Interviewer: What is the target, and where is the site?

Designer: It is the probable transcription termination protein NusA from Halococcus morrhuae, possibly just one domain of it. The site spans helices and adjoining loops, mixing charged side chains with a few hydrophobic ones.

Interviewer: The target sequence is: MRVTLSDTALRHIALFEDVTGASAVDCLVDDDRVCFLVATGEMSDAIGPDGTTVEQVEERLDKRVSLVENADTAELFVANALAPAVVHNVTISENASTVAYAEVDRADTGVAIGRDGETIETARRLAERQFDIDDIELA

The starting binder is an antibody Fv: VH: EVQLVQSGAEVKKPGSSVKVSCKASGGTFSRYAIGWVRQAPGQGLEWMGGIIPILGRADYAQKFQGRVTITADESTTTAYMELSGLTSDDTAVYYCARDYYGSGFDYWGQGTTVTVSS VL: EIVLTQSPDFQSVTPKEKVTITCRASQRIASYLHWYQQKPDQPPKLLIKYASQSISGVPSRFSGSGSGTDFTLTINGLEAEDAGTYYCHQSYSLPWTFGPGTKVDIK

Modelled complex:
């Protein structure tokens, strides 16, 4: 699925791809952070040995960087977006709206929400953009 | 390998216009921006504007807004820069250069000398 | 519009010595700063992108550093063919701008 990318997102993707050698299919840009949706199978290239490659991206952007691995199915995509939280199952409900119900390990609920809700909100934004999912609920 | 070949030198009268072409070969055309940078004799480099062919959107430096038109033709992999209302201050070498979303101009044309004289 | 300044305007250097050129931006531009070399009657040539990233085919004696507002291009061991004018360029925000240039001559 193609999404509309802002000029800033395109510039950040170009920098990301030059530094890491991995491809990004989407980029969310916030005031103090950036999230890249990394092409399937390319997370190790993006992260690099001991995280050194993604740290270089952070230094050059002067922003915190998070990475989400792309997936071909909505269920796997939602699970990837909540990583490193352990997700046991994802169920998609398509009634008046499309909602993903993620069964997260009870010990990982805080990880799935993230600081100030950043992880769950980022996951919601990417899921809406890539799969037209209206919301993600933790179960 | 990427090459950018520009049209030849031009001598113009004040008040006229000039259209410089930039033919790209040896690489992907549609996703790379073609920027236009000029250099007056003995002076530094000045960004005029650029276009990303697949998006069709051109951006211009404020100084040239209204006088410059930048276009691209994907079928011929050629970009164009037209500057109107020429004055002697427009005498310069005009370069086209390739860029990928602000990563720097990695390939440059040979330059086109435009001389504006009465 | 982001103004770039360069220092020095001109530098005459003995071969094999170290050359240091600085570029300062009027506002923070992260690492969206690129360096070019221009020899007489030639188009510019990209030397360094994103402040410090090397370019294939550019000699390793060229390196870049800095982020934010203060950037440096270093030539470690100047060669005769390095004579020319060096420009910084920001791609952080439109309109893109160049520094005024630093001319480097061989003493």
């Amino acid at each position: 699925m193609r999404v509309t990318l802002s000029d800033t997102a395109l510039r950040h993707i170009a920098l990301f791809e030059d530094v890491t050698g991995a491809s990004a299919v989407d980029c969310l840009v916030d005031d103090d952070r950036v999230c890249f949706l990394v092409a399937t199978g390319e997370m190790s290239d993006a992260i690099g040995p001991d995280g050194t490659t993604v740290e270089q991206v952070e230094e050059r952007l002067d922003k915190r960087v998070s990475l989400v691995e792309n997936a071909d199915t909505a269920e796997l995509f939602v699970a990837n977006a909540l990583a490193p939280a352990v997700v046991h199952n994802v169920t998609i409900s398509e009634n008046a709206s499309t909602v993903a119900y993620a069964e997260v390990d009870r010990a990982d609920t805080g990880v799935a929400i993230g600081r100030d809700g950043e992880t769950i909100e980022t996951a919601r934004r990417l899921a809406e953009r890539q799969f037209d999912i209206d919301d993600i609920e933790l179960a | 390998e990427v090459q950018l070949v520009q049209s030849g030198a031009e001598v113009k009268k004040p008040g006229s216009s000039v259209k410089v072409s930039c033919k790209a070969s040896g690489g992907t055309f549609s996703r790379y921006a073609i920027g236009w940078v000029r250099q007056a004799p003995g002076q530094g480099l000045e960004w005029m504007g650029g276009i990303i062919p697949i998006l069709g959107r051109a951006d211009y430096a404020q100084k040239f807004q209204g006088r410059v038109t930048i276009t691209a033709d994907e079928s011929t992999t050629t970009a164009y820069m037209e500057l109107s209302g020429l004055t002697s201050d427009d005498t310069a070498v005009y370069y086209c250069a390739r860029d990928y979303y602000g990563s720097g101009f990695d390939y440059w044309g040979q330059g086109t000398t435009v001389t504006v004289s009465s | 519009e982001i103004v770039l300044t360069q220092s020095p305007d001109f530098q005459s250097v003995t071969p094999k010595e170290k050359v240091t050129i600085t570029c300062r931006a009027s506002q923070r531009i992260a690492s969206y700063l690129h360096w070019y070399q221009q020899k007489p009657d030639q188009p510019p040539k990209l030397l360094i992108k994103y402040a410090s990233q090397s370019i294939s085919g550019v000699p390793s004696r060229f390196s870049g550093s800095g982020s934010g507002t203060d950037f440096t291009l270093t030539i470690n061991g100047l060669e005769a063919e390095d004579a020319g004018t060096y420009y910084c360029h920001q791609s952080y925000s439109l309109p893109w701008t160049f520094g005024p240039g630093t001319k480097v001559d061989i003493k």

HC and LC mark its heavy and light chains, each numbered sequentially. What evidence do we have?

Designer: Every structure and outcome here is computed, and nothing is measured. The starting Fv has no reliable predicted placement on the target. Each design is compared with the parent sequence, meaning the best so far.

Interviewer: How would you classify the effect of HC L55Y + LC A30G on affinity: enhancing, neutral or detrimental?

Designer: Neutral, by prediction. The edits put an aromatic ring in CDR-H2 and remove a methyl group from CDR-L1. Neither version docks convincingly, so there are no dependable contacts to compare, and the parent sequence stays.

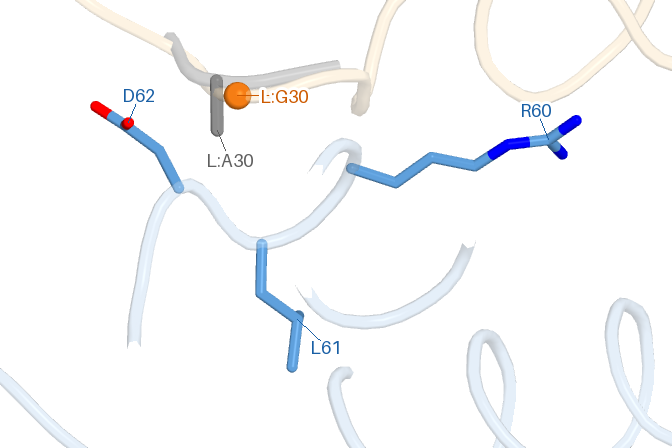
LC A30G is shown with target R60, L61 and D62, with the old side chain gray, the new one orange and target residues blue. These views use one predicted model apiece and draw its polar contacts as dashes; the discussion ignores those that don't recur across predictions.

Interviewer: Would HC G50H + LC A30G bind more weakly than the parent sequence, or more strongly?

Designer: Probably neither, as the predictions are about equally poor. Histidine adds a polar ring to CDR-H2 where glycine has no side chain, but the placement remains uncertain. The pair is set aside.

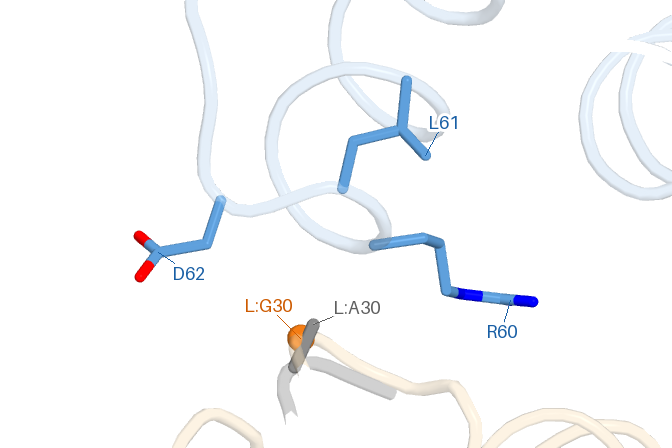
LC A30G is shown with target R60, L61 and D62.

Interviewer: Is complex formation favoured or disfavoured by LC A30G + LC Y50W?

Designer: Neither, as modelled. Tryptophan offers a broader aromatic face than tyrosine in CDR-L2, yet no trustworthy interface emerges, and the parent sequence is unchanged.

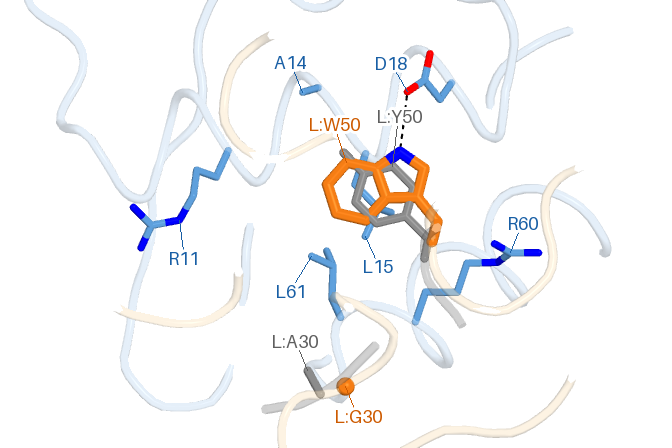
LC Y50W + LC A30G is shown with target R11, A14, L15, D18, R60 and L61.

Interviewer: Is it true that LC A30G + LC Q53E would leave binding unaffected?

Designer: Yes, predicted binding is essentially unaffected. Glutamate turns a neutral amide in CDR-L2 into a negative charge of similar size. With the docking unresolved, I cannot assign it a partner, and the design is dropped.

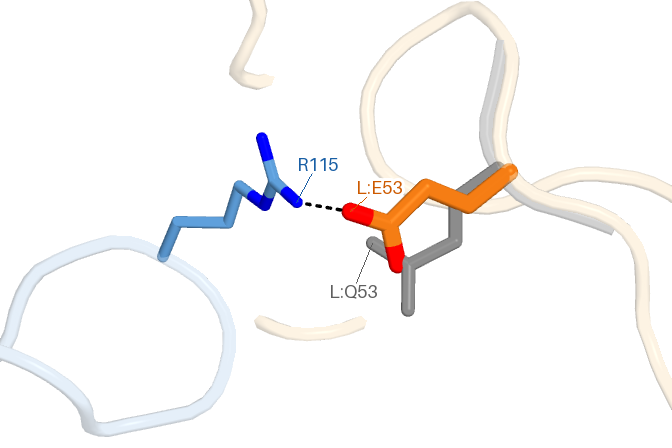
LC Q53E is shown with target R115, with the old binder laid onto the new pose.

Interviewer: Up, down or flat: binding after LC A30G + LC L94H?

Designer: Flat, in the prediction. Histidine replaces a hydrophobic CDR-L3 side chain with one that can form hydrogen bonds, though the Fv still lacks a credible placement. Despite the tie, this design becomes the parent sequence, so both edits carry forward.

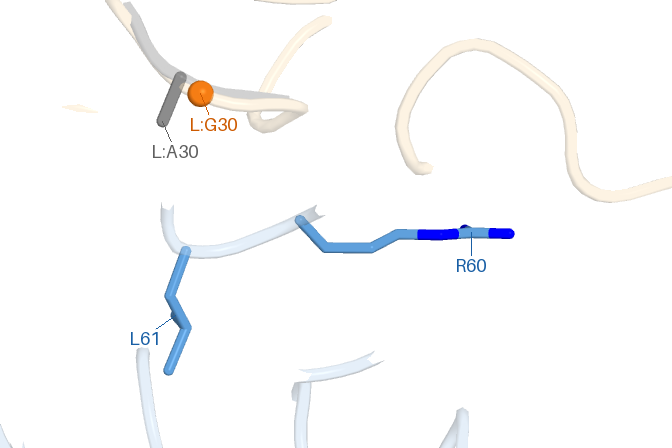
LC A30G is shown with target R60 and L61.

Interviewer: Is HC G50E + HC D59K + LC H94L enhancing, neutral or detrimental?

Designer: Neutral for computed affinity. CDR-H2 gains an acid at one position and swaps acid for base at another, while LC 94 returns to leucine. The complex is just as poorly defined, and none of this is kept.

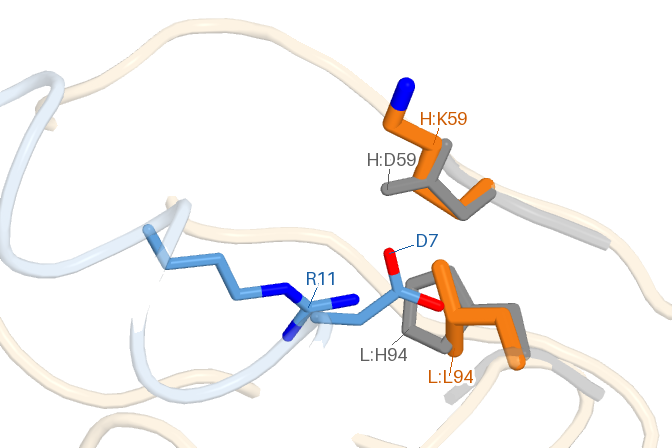
LC H94L + HC D59K is shown with target D7 and R11, with the old binder laid onto the new pose.

Interviewer: Would LC S93D + LC H94L make binding weaker or stronger?

Designer: It is expected to be roughly equal. CDR-L3 now has a negative charge beside the restored leucine, without settling into a clear binding mode. The parent sequence stands.

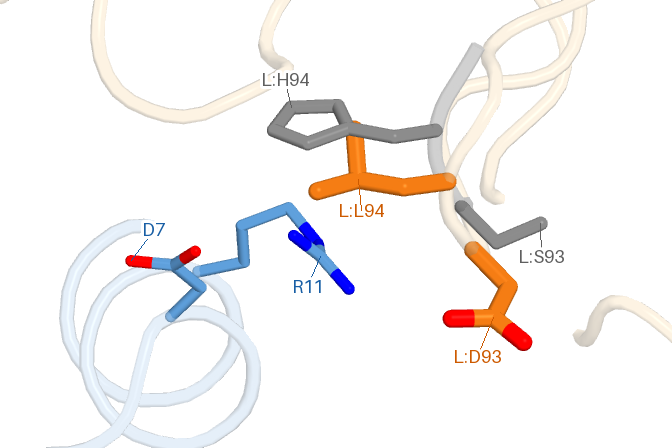
LC S93D + LC H94L is shown with target D7 and R11.

Interviewer: Does LC S52D + LC H94L favour or disfavour the complex?

Designer: Neither, since predicted formation is unaffected. This time the added acid sits in CDR-L2. Aspartate can pair with a basic residue, but the geometry is too uncertain to claim that here, and the design is not retained.

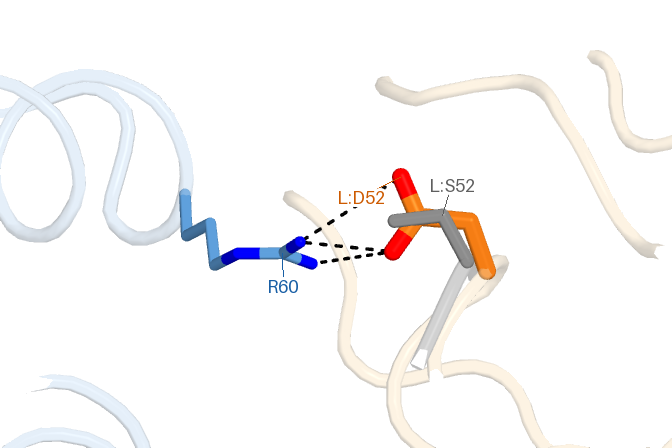
LC S52D is shown with target R60.

Interviewer: Would HC Y100R + LC H94L leave binding as it is?

Designer: Yes, essentially, according to the prediction. A long, positive side chain replaces an aromatic one in CDR-H3, and the Fv's position remains in doubt. The parent sequence keeps its tyrosine and histidine.

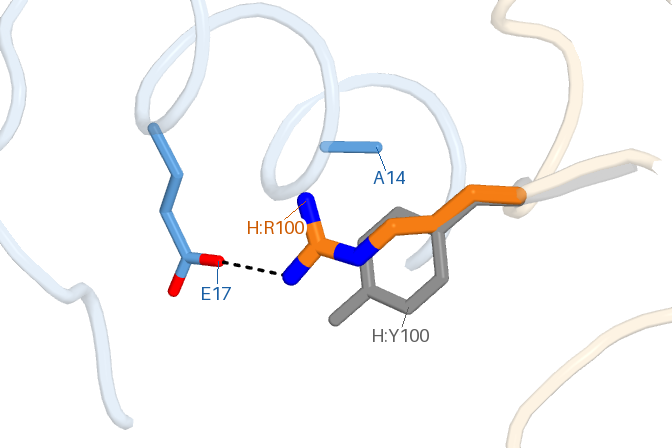
HC Y100R is shown with target A14 and E17.

Interviewer: Is binding up, down or flat after HC Y100F + LC H94L?

Designer: Flat, as computed. Phenylalanine keeps the CDR-H3 ring and removes only its hydroxyl. The parent sequence stays, and a tie between poorly placed designs says little about what this position prefers.

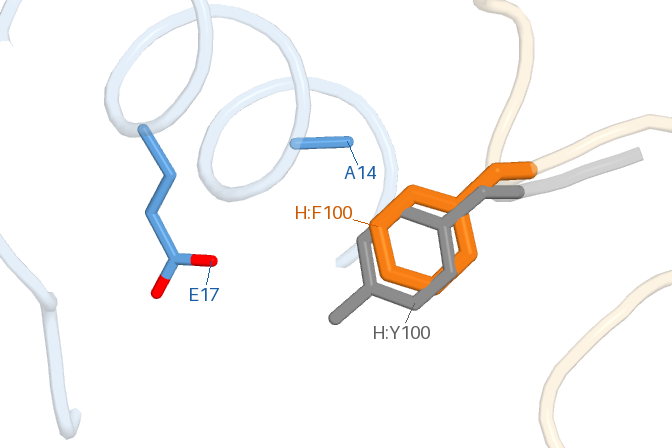
HC Y100F is shown with target A14 and E17.

Interviewer: How do you classify HC A33Q + HC G50Y + LC W96Y: enhancing, neutral or detrimental?

Designer: Enhancing, and the predicted gain is large. The previously unplaced Fv now adopts a well-defined pose. In CDR-H2, HC Y50 forms a hydrogen bond to target D7. In CDR-L3, LC Y96 rests against target R11. HC Q33, in CDR-H1, makes no consistent contact with the target.

Interviewer: Why might that chemistry suit the site?

Designer: Tyrosine can extend a hydroxyl toward a carboxylate, which glycine cannot do. At LC 96, a ring smaller than tryptophan may accommodate the target's arginine while still giving it a flat surface. These are inferences, and because the edits arrive together, none can take the credit alone. All three enter the new parent sequence.

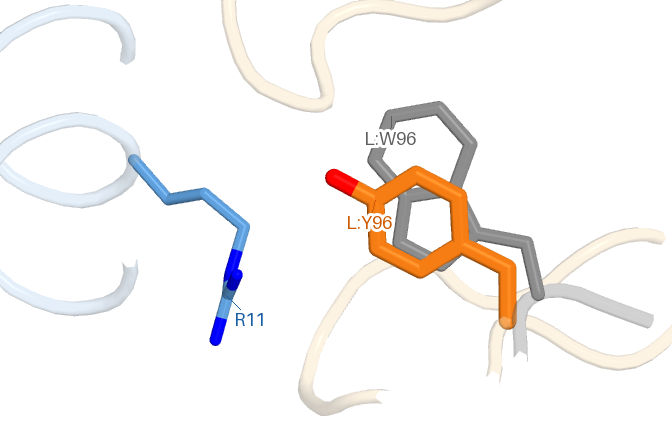
LC W96Y is shown with target R11.

Interviewer: Would LC H94L alone bind more weakly or more strongly than this parent sequence?

Designer: More weakly, the prediction suggests. LC H94 lies against target D7 and forms a hydrogen bond to target R11. Leucine keeps the contact with D7 but loses the bond. A purely hydrophobic side chain is plausibly a poorer neighbour for these charged residues than a polar one. Histidine stays.

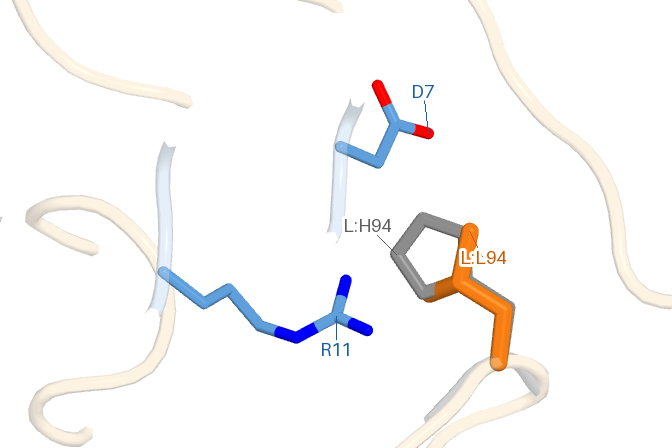
LC H94L is shown with target D7 and R11.

Interviewer: Is complex formation favoured or disfavoured by LC S52D + LC S93E + LC H94T?

Designer: Favoured, as modelled. LC S52 only grazes target R60, whereas aspartate forms a salt bridge with it. LC 93 has marginal contact with target R11 as either serine or glutamate. LC T94 gives up histidine's packing against target D7 and its hydrogen bond to R11, which it now merely brushes. Meanwhile, HC Y50 gains packing against target D7.

Interviewer: How do you read that exchange?

Designer: The salt bridge is a plausible contributor, and the small, polar threonine may leave room for HC Y50, but no edit is isolated. LC S52D also appears in an earlier design with no benefit, so any value it has probably depends on the surrounding interface. This design becomes the parent sequence.

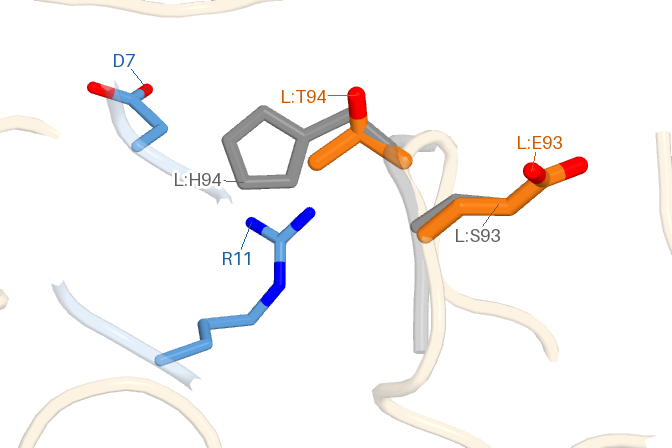
LC S93E + LC H94T is shown with target D7 and R11.

Interviewer: Is it true that HC D59R + LC H89Q would leave binding unaffected?

Designer: No, predicted binding drops. In CDR-H2, HC D59 sits close to target D7, an acid beside an acid. Arginine replaces that pairing with a salt bridge and packing, and HC Y101 gains contact with target A14. LC 89, in CDR-L3, has no persistent target contact before or after. These changes look helpful, so the contacts do not explain the decline. The parent sequence stays.

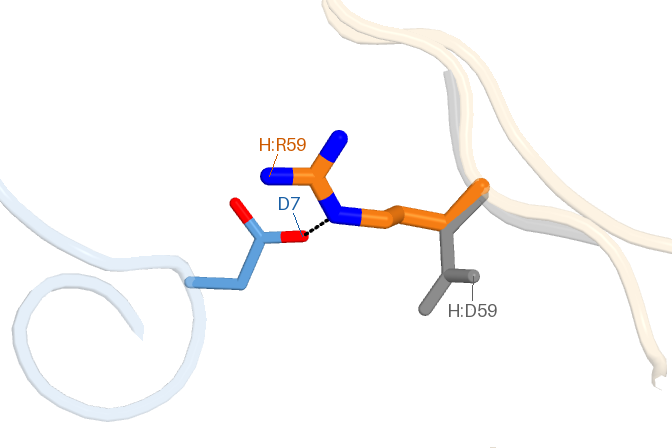
HC D59R is shown with target D7.

Interviewer: Up, down or flat: binding after HC D59R by itself?

Designer: Down, by prediction. Arginine again replaces the like-charge pairing with a salt bridge to target D7, but HC Y50 loses its packing against D7, and LC Y96 loses its packing against target R11. Those losses do not appear in the previous design, so they cannot account for both results.

One possibility that fits both is crowding of bulky, positive side chains, since HC R57 already pairs with target D7 in the parent sequence. Whatever the cause, HC D59R is unfavourable even without LC H89Q, and the aspartate is kept.

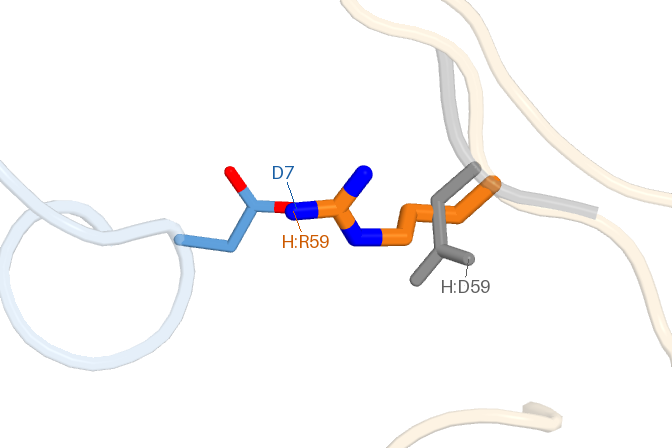
HC D59R is shown with target D7.

Interviewer: Which design is best overall?

Designer: The one carrying HC A33Q + HC G50Y + LC A30G + LC S52D + LC S93E + LC L94T + LC W96Y relative to the start. It is predicted to be far better than the starting Fv, with a confidently modelled interface.

Its sequence is: VH: EVQLVQSGAEVKKPGSSVKVSCKASGGTFSRYQIGWVRQAPGQGLEWMGYIIPILGRADYAQKFQGRVTITADESTTTAYMELSGLTSDDTAVYYCARDYYGSGFDYWGQGTTVTVSS VL: EIVLTQSPDFQSVTPKEKVTITCRASQRIGSYLHWYQQKPDQPPKLLIKYADQSISGVPSRFSGSGSGTDFTLTINGLEAEDAGTYYCHQSYETPYTFGPGTKVDIK

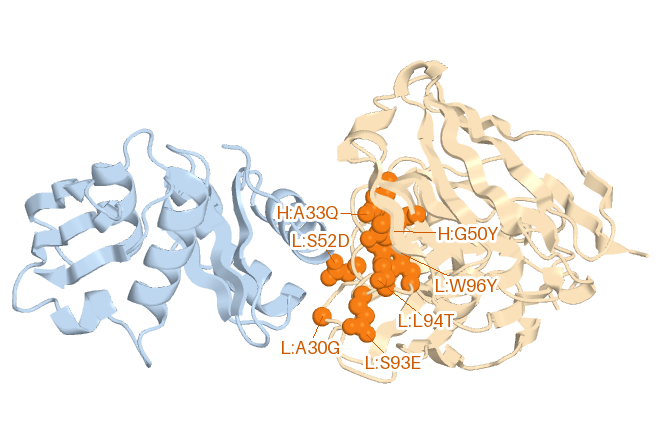
The whole final complex is shown with the target pale blue, the binder pale orange and the side chains that differ from the start as orange spheres.

Interviewer: What does this target want from a binder?

Designer: The predictions favour tyrosines along the target's helical surface, where they offer both packing and hydrogen bonds. HC Y50 engages target D7, HC Y100 covers target A14, and HC Y101 lies against target L10 and R11. That arginine is a hub, also meeting LC Y96 and the backbones of LC S91 and Y92. LC Y32 nestles against target R11, H12, L15 and L61, with hydrogen bonds to H12 and the R11 backbone, while LC Y50 contacts target L15 and D18.

Around these rings, they favour complementary charges: HC R57 with target D7, LC K49 with target D18, LC R28 with target D62, and LC D52 with target R60. LC Q53 adds a hydrogen bond to target D18, and the backbones of LC S31 and Y50 help hold target R60.

Interviewer: And what should a binder avoid?

Designer: On this interface, the predictions disfavour leucine at LC 94, where the better designs carry polar histidine or threonine. They also disfavour arginine at HC 59, despite its attractive salt bridge. They favour keeping the tyrosines around target D7 and R11, and judging any new charge pair by how the whole interface fares.